# Shaping a minibinder against GTPase Era

An exposed methionine sits on a helix of the target, the Era-type G domain of GTPase Era from Pseudomonas savastanoi pv. phaseolicola. A 72-residue minibinder lays two helices across this residue and the nearby loops and strand. The structures and binding effects described here may be plausible, but all are computed rather than measured.

Target sequence: RCGYVAIVGRPNVGKSTLLNHILGQKLAITSRKPQTTRHNMLGIKTEGAVQAIYVDTPGMHKNGEKALNRYMNKTASAALKDVDVVIFVVDRTRWTDEDQMVLERVQYVQGPVILAINKTDRIEDKSDLMPHLEWLQGQLPNASIVPISAQHGHNLEALESLIASHLPE

Starting binder: NKAKKRRLLRRLLAFAKRKLRRIRRVMRGRSARAVERALRLAMKLFRITYDWLMGDDAPISFEEFERQAREP

The two are predicted to dock like this:
Amino acid sequence: RCGYVAIVGRPNVGKSTLLNHILGQKLAITSRKPQTTRHNMLGIKTEGAVQAIYVDTPGMHKNGEKALNRYMNKTASAALKDVDVVIFVVDRTRWTDEDQMVLERVQYVQGPVILAINKTDRIEDKSDLMPHLEWLQGQLPNASIVPISAQHGHNLEALESLIASHLPE
Amino acid sequence: NKAKKRRLLRRLLAFAKRKLRRIRRVMRGRSARAVERALRLAMKLFRITYDWLMGDDAPISFEEFERQAREP
């Protein structure tokens, strides 16, 4: 199995921490080269017969000036068309306008979406997660939802296993 | 605190049932084996959420939760 994985989400949800954990474990050269010029390759994780190519999705992190630019919004949506799996990272039960902007692009994704709820180690009242889970599932009815902590490594093996299960071949 | 965990359990169970019903609906026409694999994957993921929400003092076992969630 080999494919492209995009990690998306607003700033400070823990995307870099998650990616560093995934890539810091193992990096290997793949024989498969990215076919699109829209993506900057961030790294490759190879585990057995599974290769996950993590890519950067520019335009998803551009500021408010870019929100008025139709070409930038179109480019961000097009960047997600070429990936096999999208991981949408969110911060606990916090939801901002920036999260909403990412959601609106993720809702057009045709392939698998994984909702990773990060920083669950910091939730004071765990019951608060339940209404947020229900709301998120309503927004992305076919998404798989996984609570994680990228900082502490909690449930990252489950997340990687789920990613692998969605990769082609 | 016991009553709160029971309410949370009922809410999580209703949520799991809705997810399993959607999986069956989306996979209408697929083989029984393919549907069963998808349901097992969904329950594997629900175990993570169940363990996180319920902790050590869960009102029922996860096996019982799964049995109830998979009821028609």

Changes are always in the binder, and residues numbered above 72 always belong to the target. Each variant is compared with the working design, the best one so far.

## F15L

Problem: What happens when F15L puts a smaller, aliphatic side chain on helix 1?

Solution: The modelled interface improves, and F15L enters the working design. Leucine packs against M130, L133, E134 and Q137, as phenylalanine did, and adds a backbone hydrogen bond to Q137. Binder L45 gains S144, although binder R11 loses some packing. The smaller side chain may let the helices settle together more comfortably.

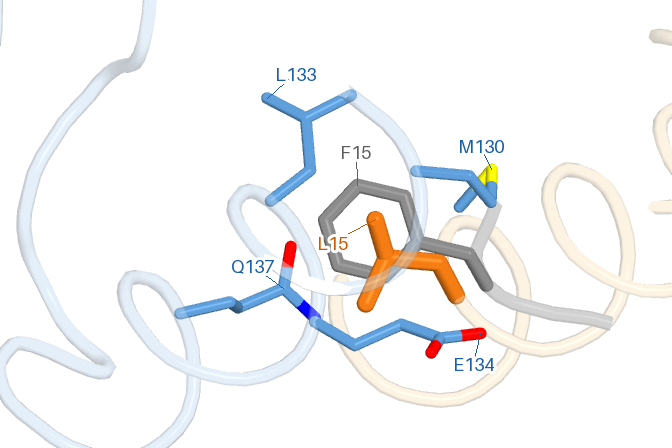
F15L beside target M130, L133, E134 and Q137, with the old side chain gray, the new one orange and target residues blue. These views use one predicted model apiece and draw its polar contacts as dashes; some don't hold up in repeat predictions, and the text doesn't count them.

## L53W

Problem: How does helix 2 respond to the added bulk of L53W?

Solution: This variant ranks far worse, so leucine stays. L53 rests against target K126, whereas the tryptophan variant cannot be placed reliably. The large ring may not fit, but there are no trustworthy contacts to confirm that.

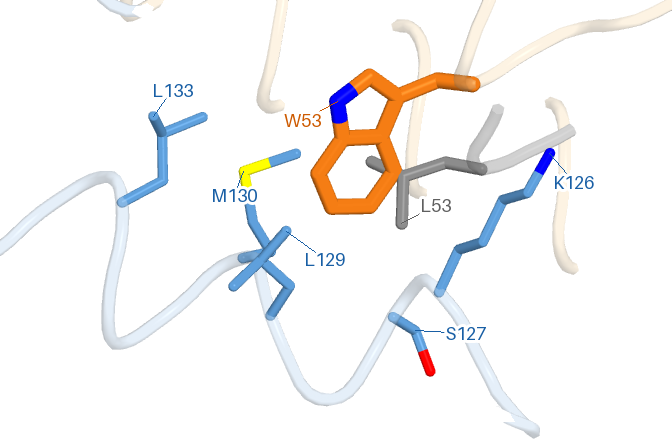
L53W with target K126, S127, L129, M130 and L133.

## K19Y

Problem: What follows when K19Y trades a flexible cation on helix 1 for a phenol?

Solution: The calculation strongly disfavors it, and K19 remains. Lysine lies along Q137 and hydrogen-bonds to the backbone of P141 and A143. Tyrosine keeps Q137 and A143 and bonds to S144, but gives up P141, while binder L15 loses M130. Lysine's amine probably suits this loop's backbone carbonyls better than a rigid ring does.

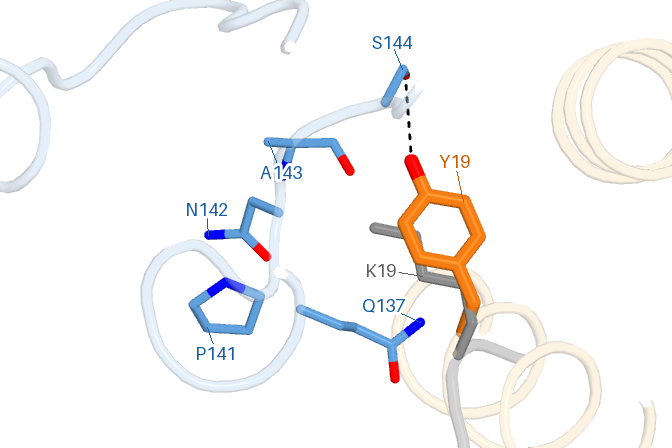
K19Y with target Q137, P141, N142, A143 and S144.

## R22H, A38E and K44A

Problem: How does R22H on helix 1 fare together with A38E and K44A on helix 2?

Solution: The variant ranks slightly better, and all three changes are carried forward. Like arginine, H22 packs against P141 and hydrogen-bonds to N142. Positions 38 and 44 have no lasting contact with the target before or after. The contacts do not explain the small gain, and no single change can claim it.

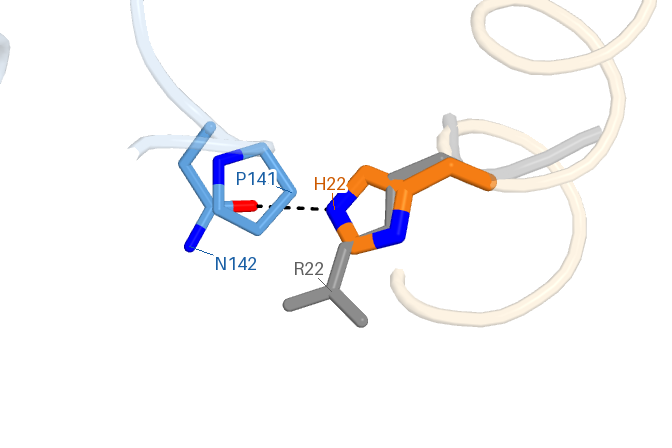
R22H beside target P141 and N142.

## R11N, K19H and W52D

Problem: What is the effect of R11N and K19H on helix 1, combined with W52D on helix 2?

Solution: The result is a far poorer predicted binder and is set aside. In the working design, R11 forms a salt bridge with E134, K19 bonds to the target backbone, and W52 lies against T120, I123, K126 and L129. The variant has no dependable pose. Disturbing these separate patches together is a plausible cause, though each change's share is unknown.

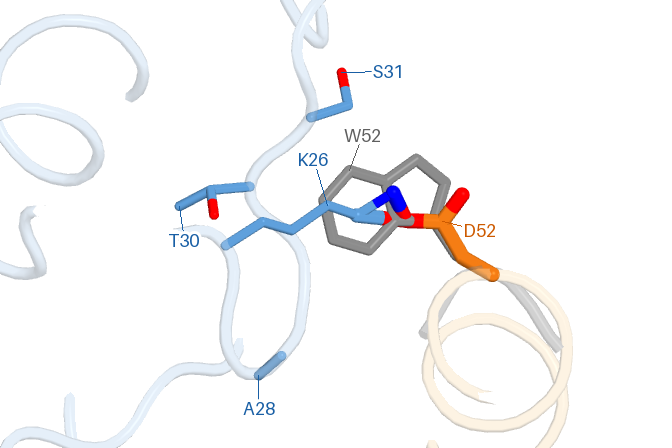
W52D, with the old binder laid onto the new pose, near target K26, A28, T30 and S31.

## K4N

Problem: Does removing a charge near the start of helix 1, through K4N, matter?

Solution: The ranking hardly moves, and K4 is retained. Its salt bridge with D125 gives way to a glancing contact between asparagine and S127, while binder I48 picks up N155. The salt bridge may contribute little, or the new packing may offset its loss.

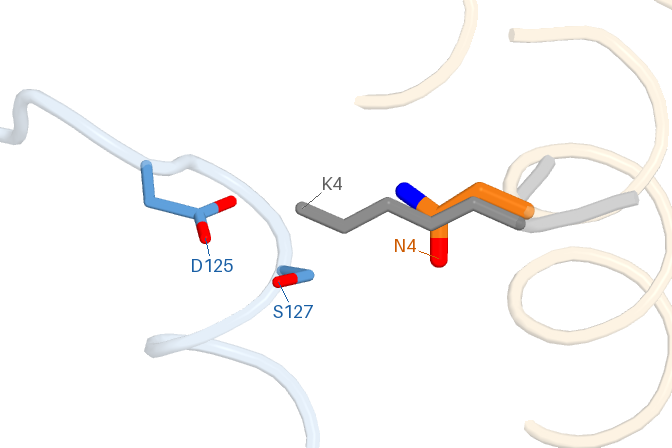
K4N with target D125 and S127.

## L41M

Problem: How does the longer, unbranched side chain of L41M do on helix 2?

Solution: The modelled interaction is about as strong as before, so L41 stays. Both residues pack against L162, which suggests that either hydrophobic shape serves here.

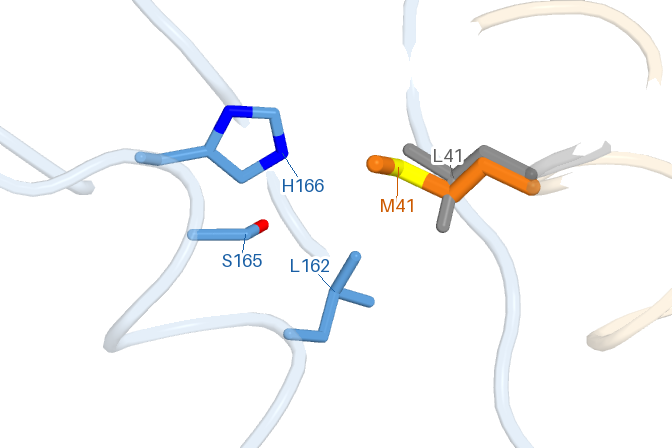
L41M near target L162, S165 and H166.

## L15F, V26H and I48A

Problem: What comes of pairing L15F and V26H on helix 1 with I48A on helix 2?

Solution: The modelled interface deteriorates sharply, and none of the changes is kept. F15 lacks leucine's contact with M130 and its backbone bond to Q137. H26 meets N142 more fully than valine did, but A48 only grazes P147, where isoleucine packed. Binder L8 also loses M130, and binder L41 and L45 lose L162. Looser hydrophobic packing along both helices probably accounts for the drop.

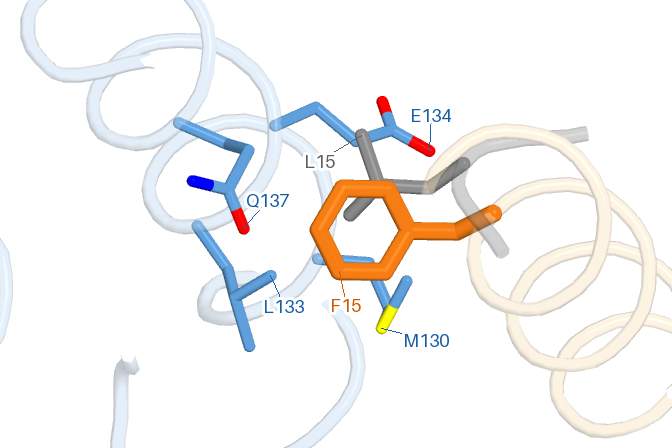
L15F with target M130, L133, E134 and Q137.

## L12W, L15S and I48W

Problem: Where does a variant with L12W and L15S on helix 1 and I48W on helix 2 rank?

Solution: It ranks far worse, leaving the working design unchanged. L12 and L15 had covered M130, and I48 had covered P147, but now no convincing bound arrangement emerges. Bulky rings may crowd the interface while serine removes nonpolar surface, although these effects cannot be separated.

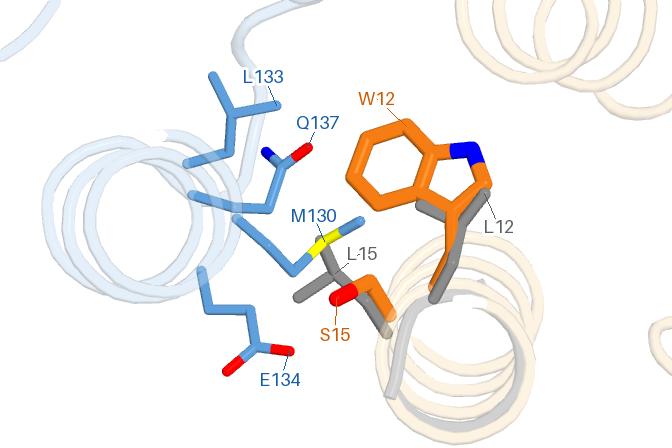
L15S and L12W with target M130, L133, E134 and Q137.

## K19N

Problem: What does the short, neutral amide of K19N do on helix 1?

Solution: The modelled interaction gets much weaker, so lysine is kept. Asparagine merely brushes Q137 and P141, without lysine's hydrogen bonds to the loop backbone. Despite some new contacts elsewhere, binder L15 loses M130 and binder L41 loses L162. Asparagine can donate hydrogen bonds, but seems too short to deliver them here.

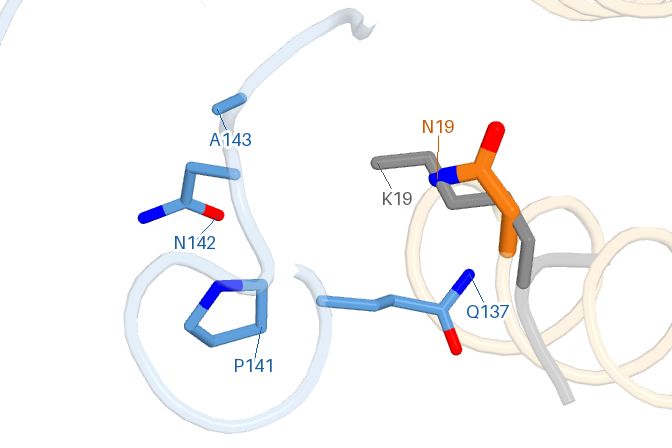
K19N with target Q137, P141, N142 and A143.

## E36D

Problem: What if E36D shortens an acidic side chain on helix 2?

Solution: The calculation has no clear preference, and E36 remains. Neither residue engages the target steadily, which probably explains the tolerance. Added packing by binder H22 on N142 and I48 on N155 brings no evident benefit.

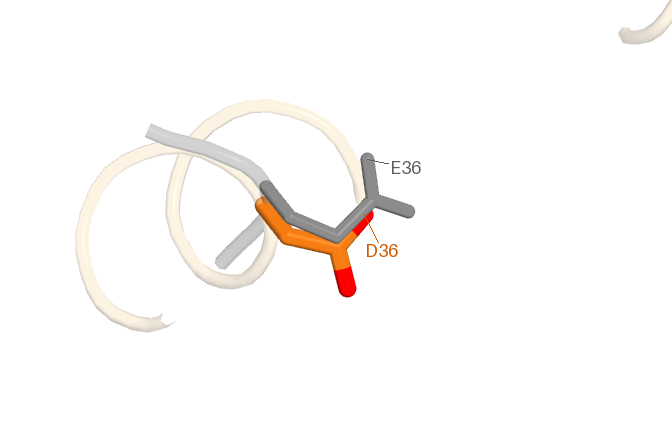
E36D, with no target residue close enough to be drawn.

## K19F

Problem: How is K19F, which puts a nonpolar ring on helix 1, received?

Solution: It makes a poorer predicted binder and is not adopted. Phenylalanine packs against A143, but its ring cannot replace lysine's hydrogen bonds, and its contact with Q137 is gone. This again suggests a preference for a long, flexible donor. The contacts do not clearly explain why phenylalanine costs less than tyrosine.

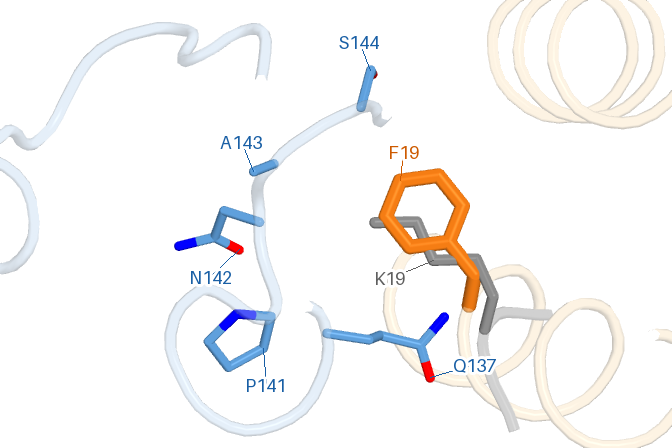
K19F with target Q137, P141, N142, A143 and S144.

## R11H, L12I and H22W

Problem: What results from making R11H, L12I and H22W together along helix 1?

Solution: The combination is heavily disfavored by the calculation and is dropped. H11 turns the salt bridge with E134 into a hydrogen bond, I12 only skims M130, and W22 packs against P141 and N142 without histidine's hydrogen bond. Binder L8 and L15 also lose M130. Uncovering that methionine may outweigh the packing gained on helix 2, but no change is tested alone.

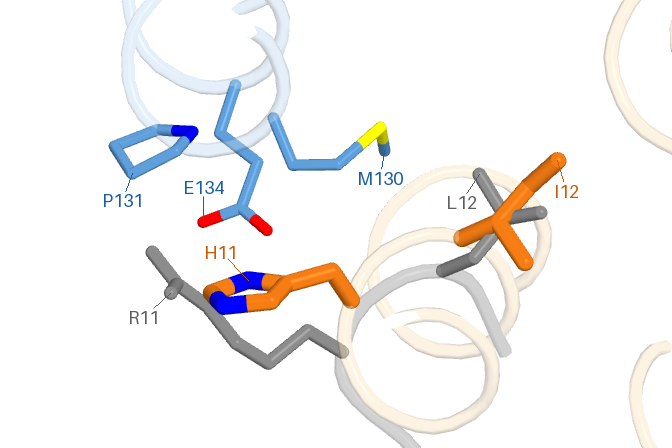
R11H and L12I with target M130, P131 and E134.

## W52I

Problem: What happens when W52I replaces a large ring on helix 2 with a compact, branched side chain?

Solution: The modelled interaction gets stronger, and W52I joins the working design. Isoleucine keeps packing against K126 and reaches P147, giving up T120, I123, L129 and the backbone bond to K126. Binder L53 loses K126, but along the same helix L45 gains V146, I48 gains N155 and T49 gains L133. Less bulk may allow helix 2 to seat more evenly.

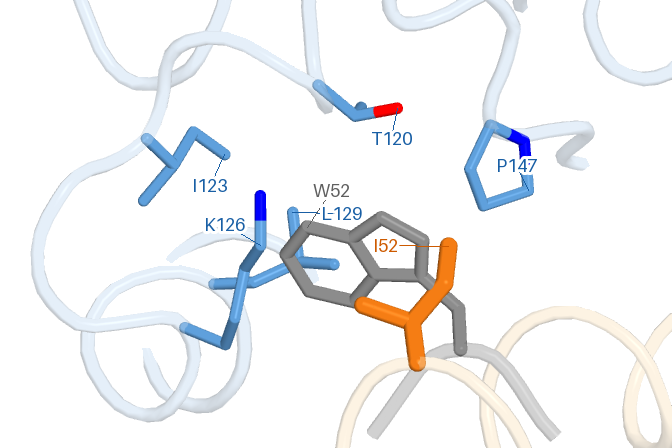
W52I with target T120, I123, K126, L129 and P147.

## The resulting design

The best design overall carries F15L, R22H, A38E, K44A and W52I. It ranks far better than the start, and its interface is predicted with confidence.

Final binder: NKAKKRRLLRRLLALAKRKLRHIRRVMRGRSARAVERELRLAMALFRITYDILMGDDAPISFEEFERQAREP

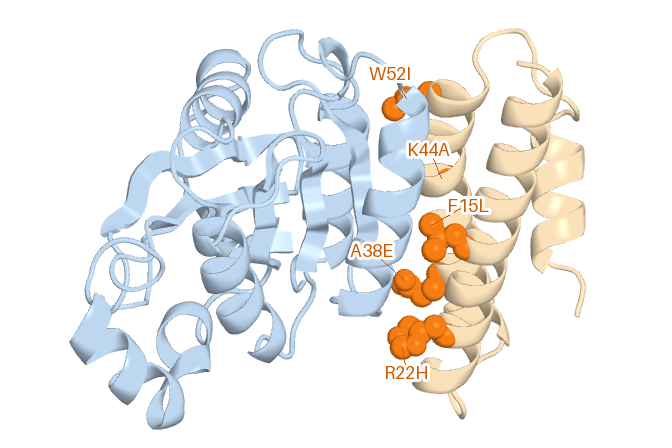
The whole final complex, with the target pale blue, the binder pale orange and side chains that differ from the start as orange spheres.

## What this target wants from a binder

On helix 1, the predictions favor leucines at 8, 12 and 15 gathered around target M130, with binder R11 pairing with E134. They favor lysine at 19, reaching the backbone of P141 and A143, over tyrosine, asparagine or phenylalanine. At 22, histidine or arginine supplies a hydrogen bond to N142.

On helix 2, they favor medium-sized aliphatic side chains: L45 against S144, V146 and L162, and isoleucines at 48 and 52 around P147, with binder T49 meeting L133. Positions 4, 36 and 41 tolerate the changes tried.

The predictions argue against aromatic bulk at 15, 19, 52 and 53, and against combinations that uncover M130 or strip packing from P147.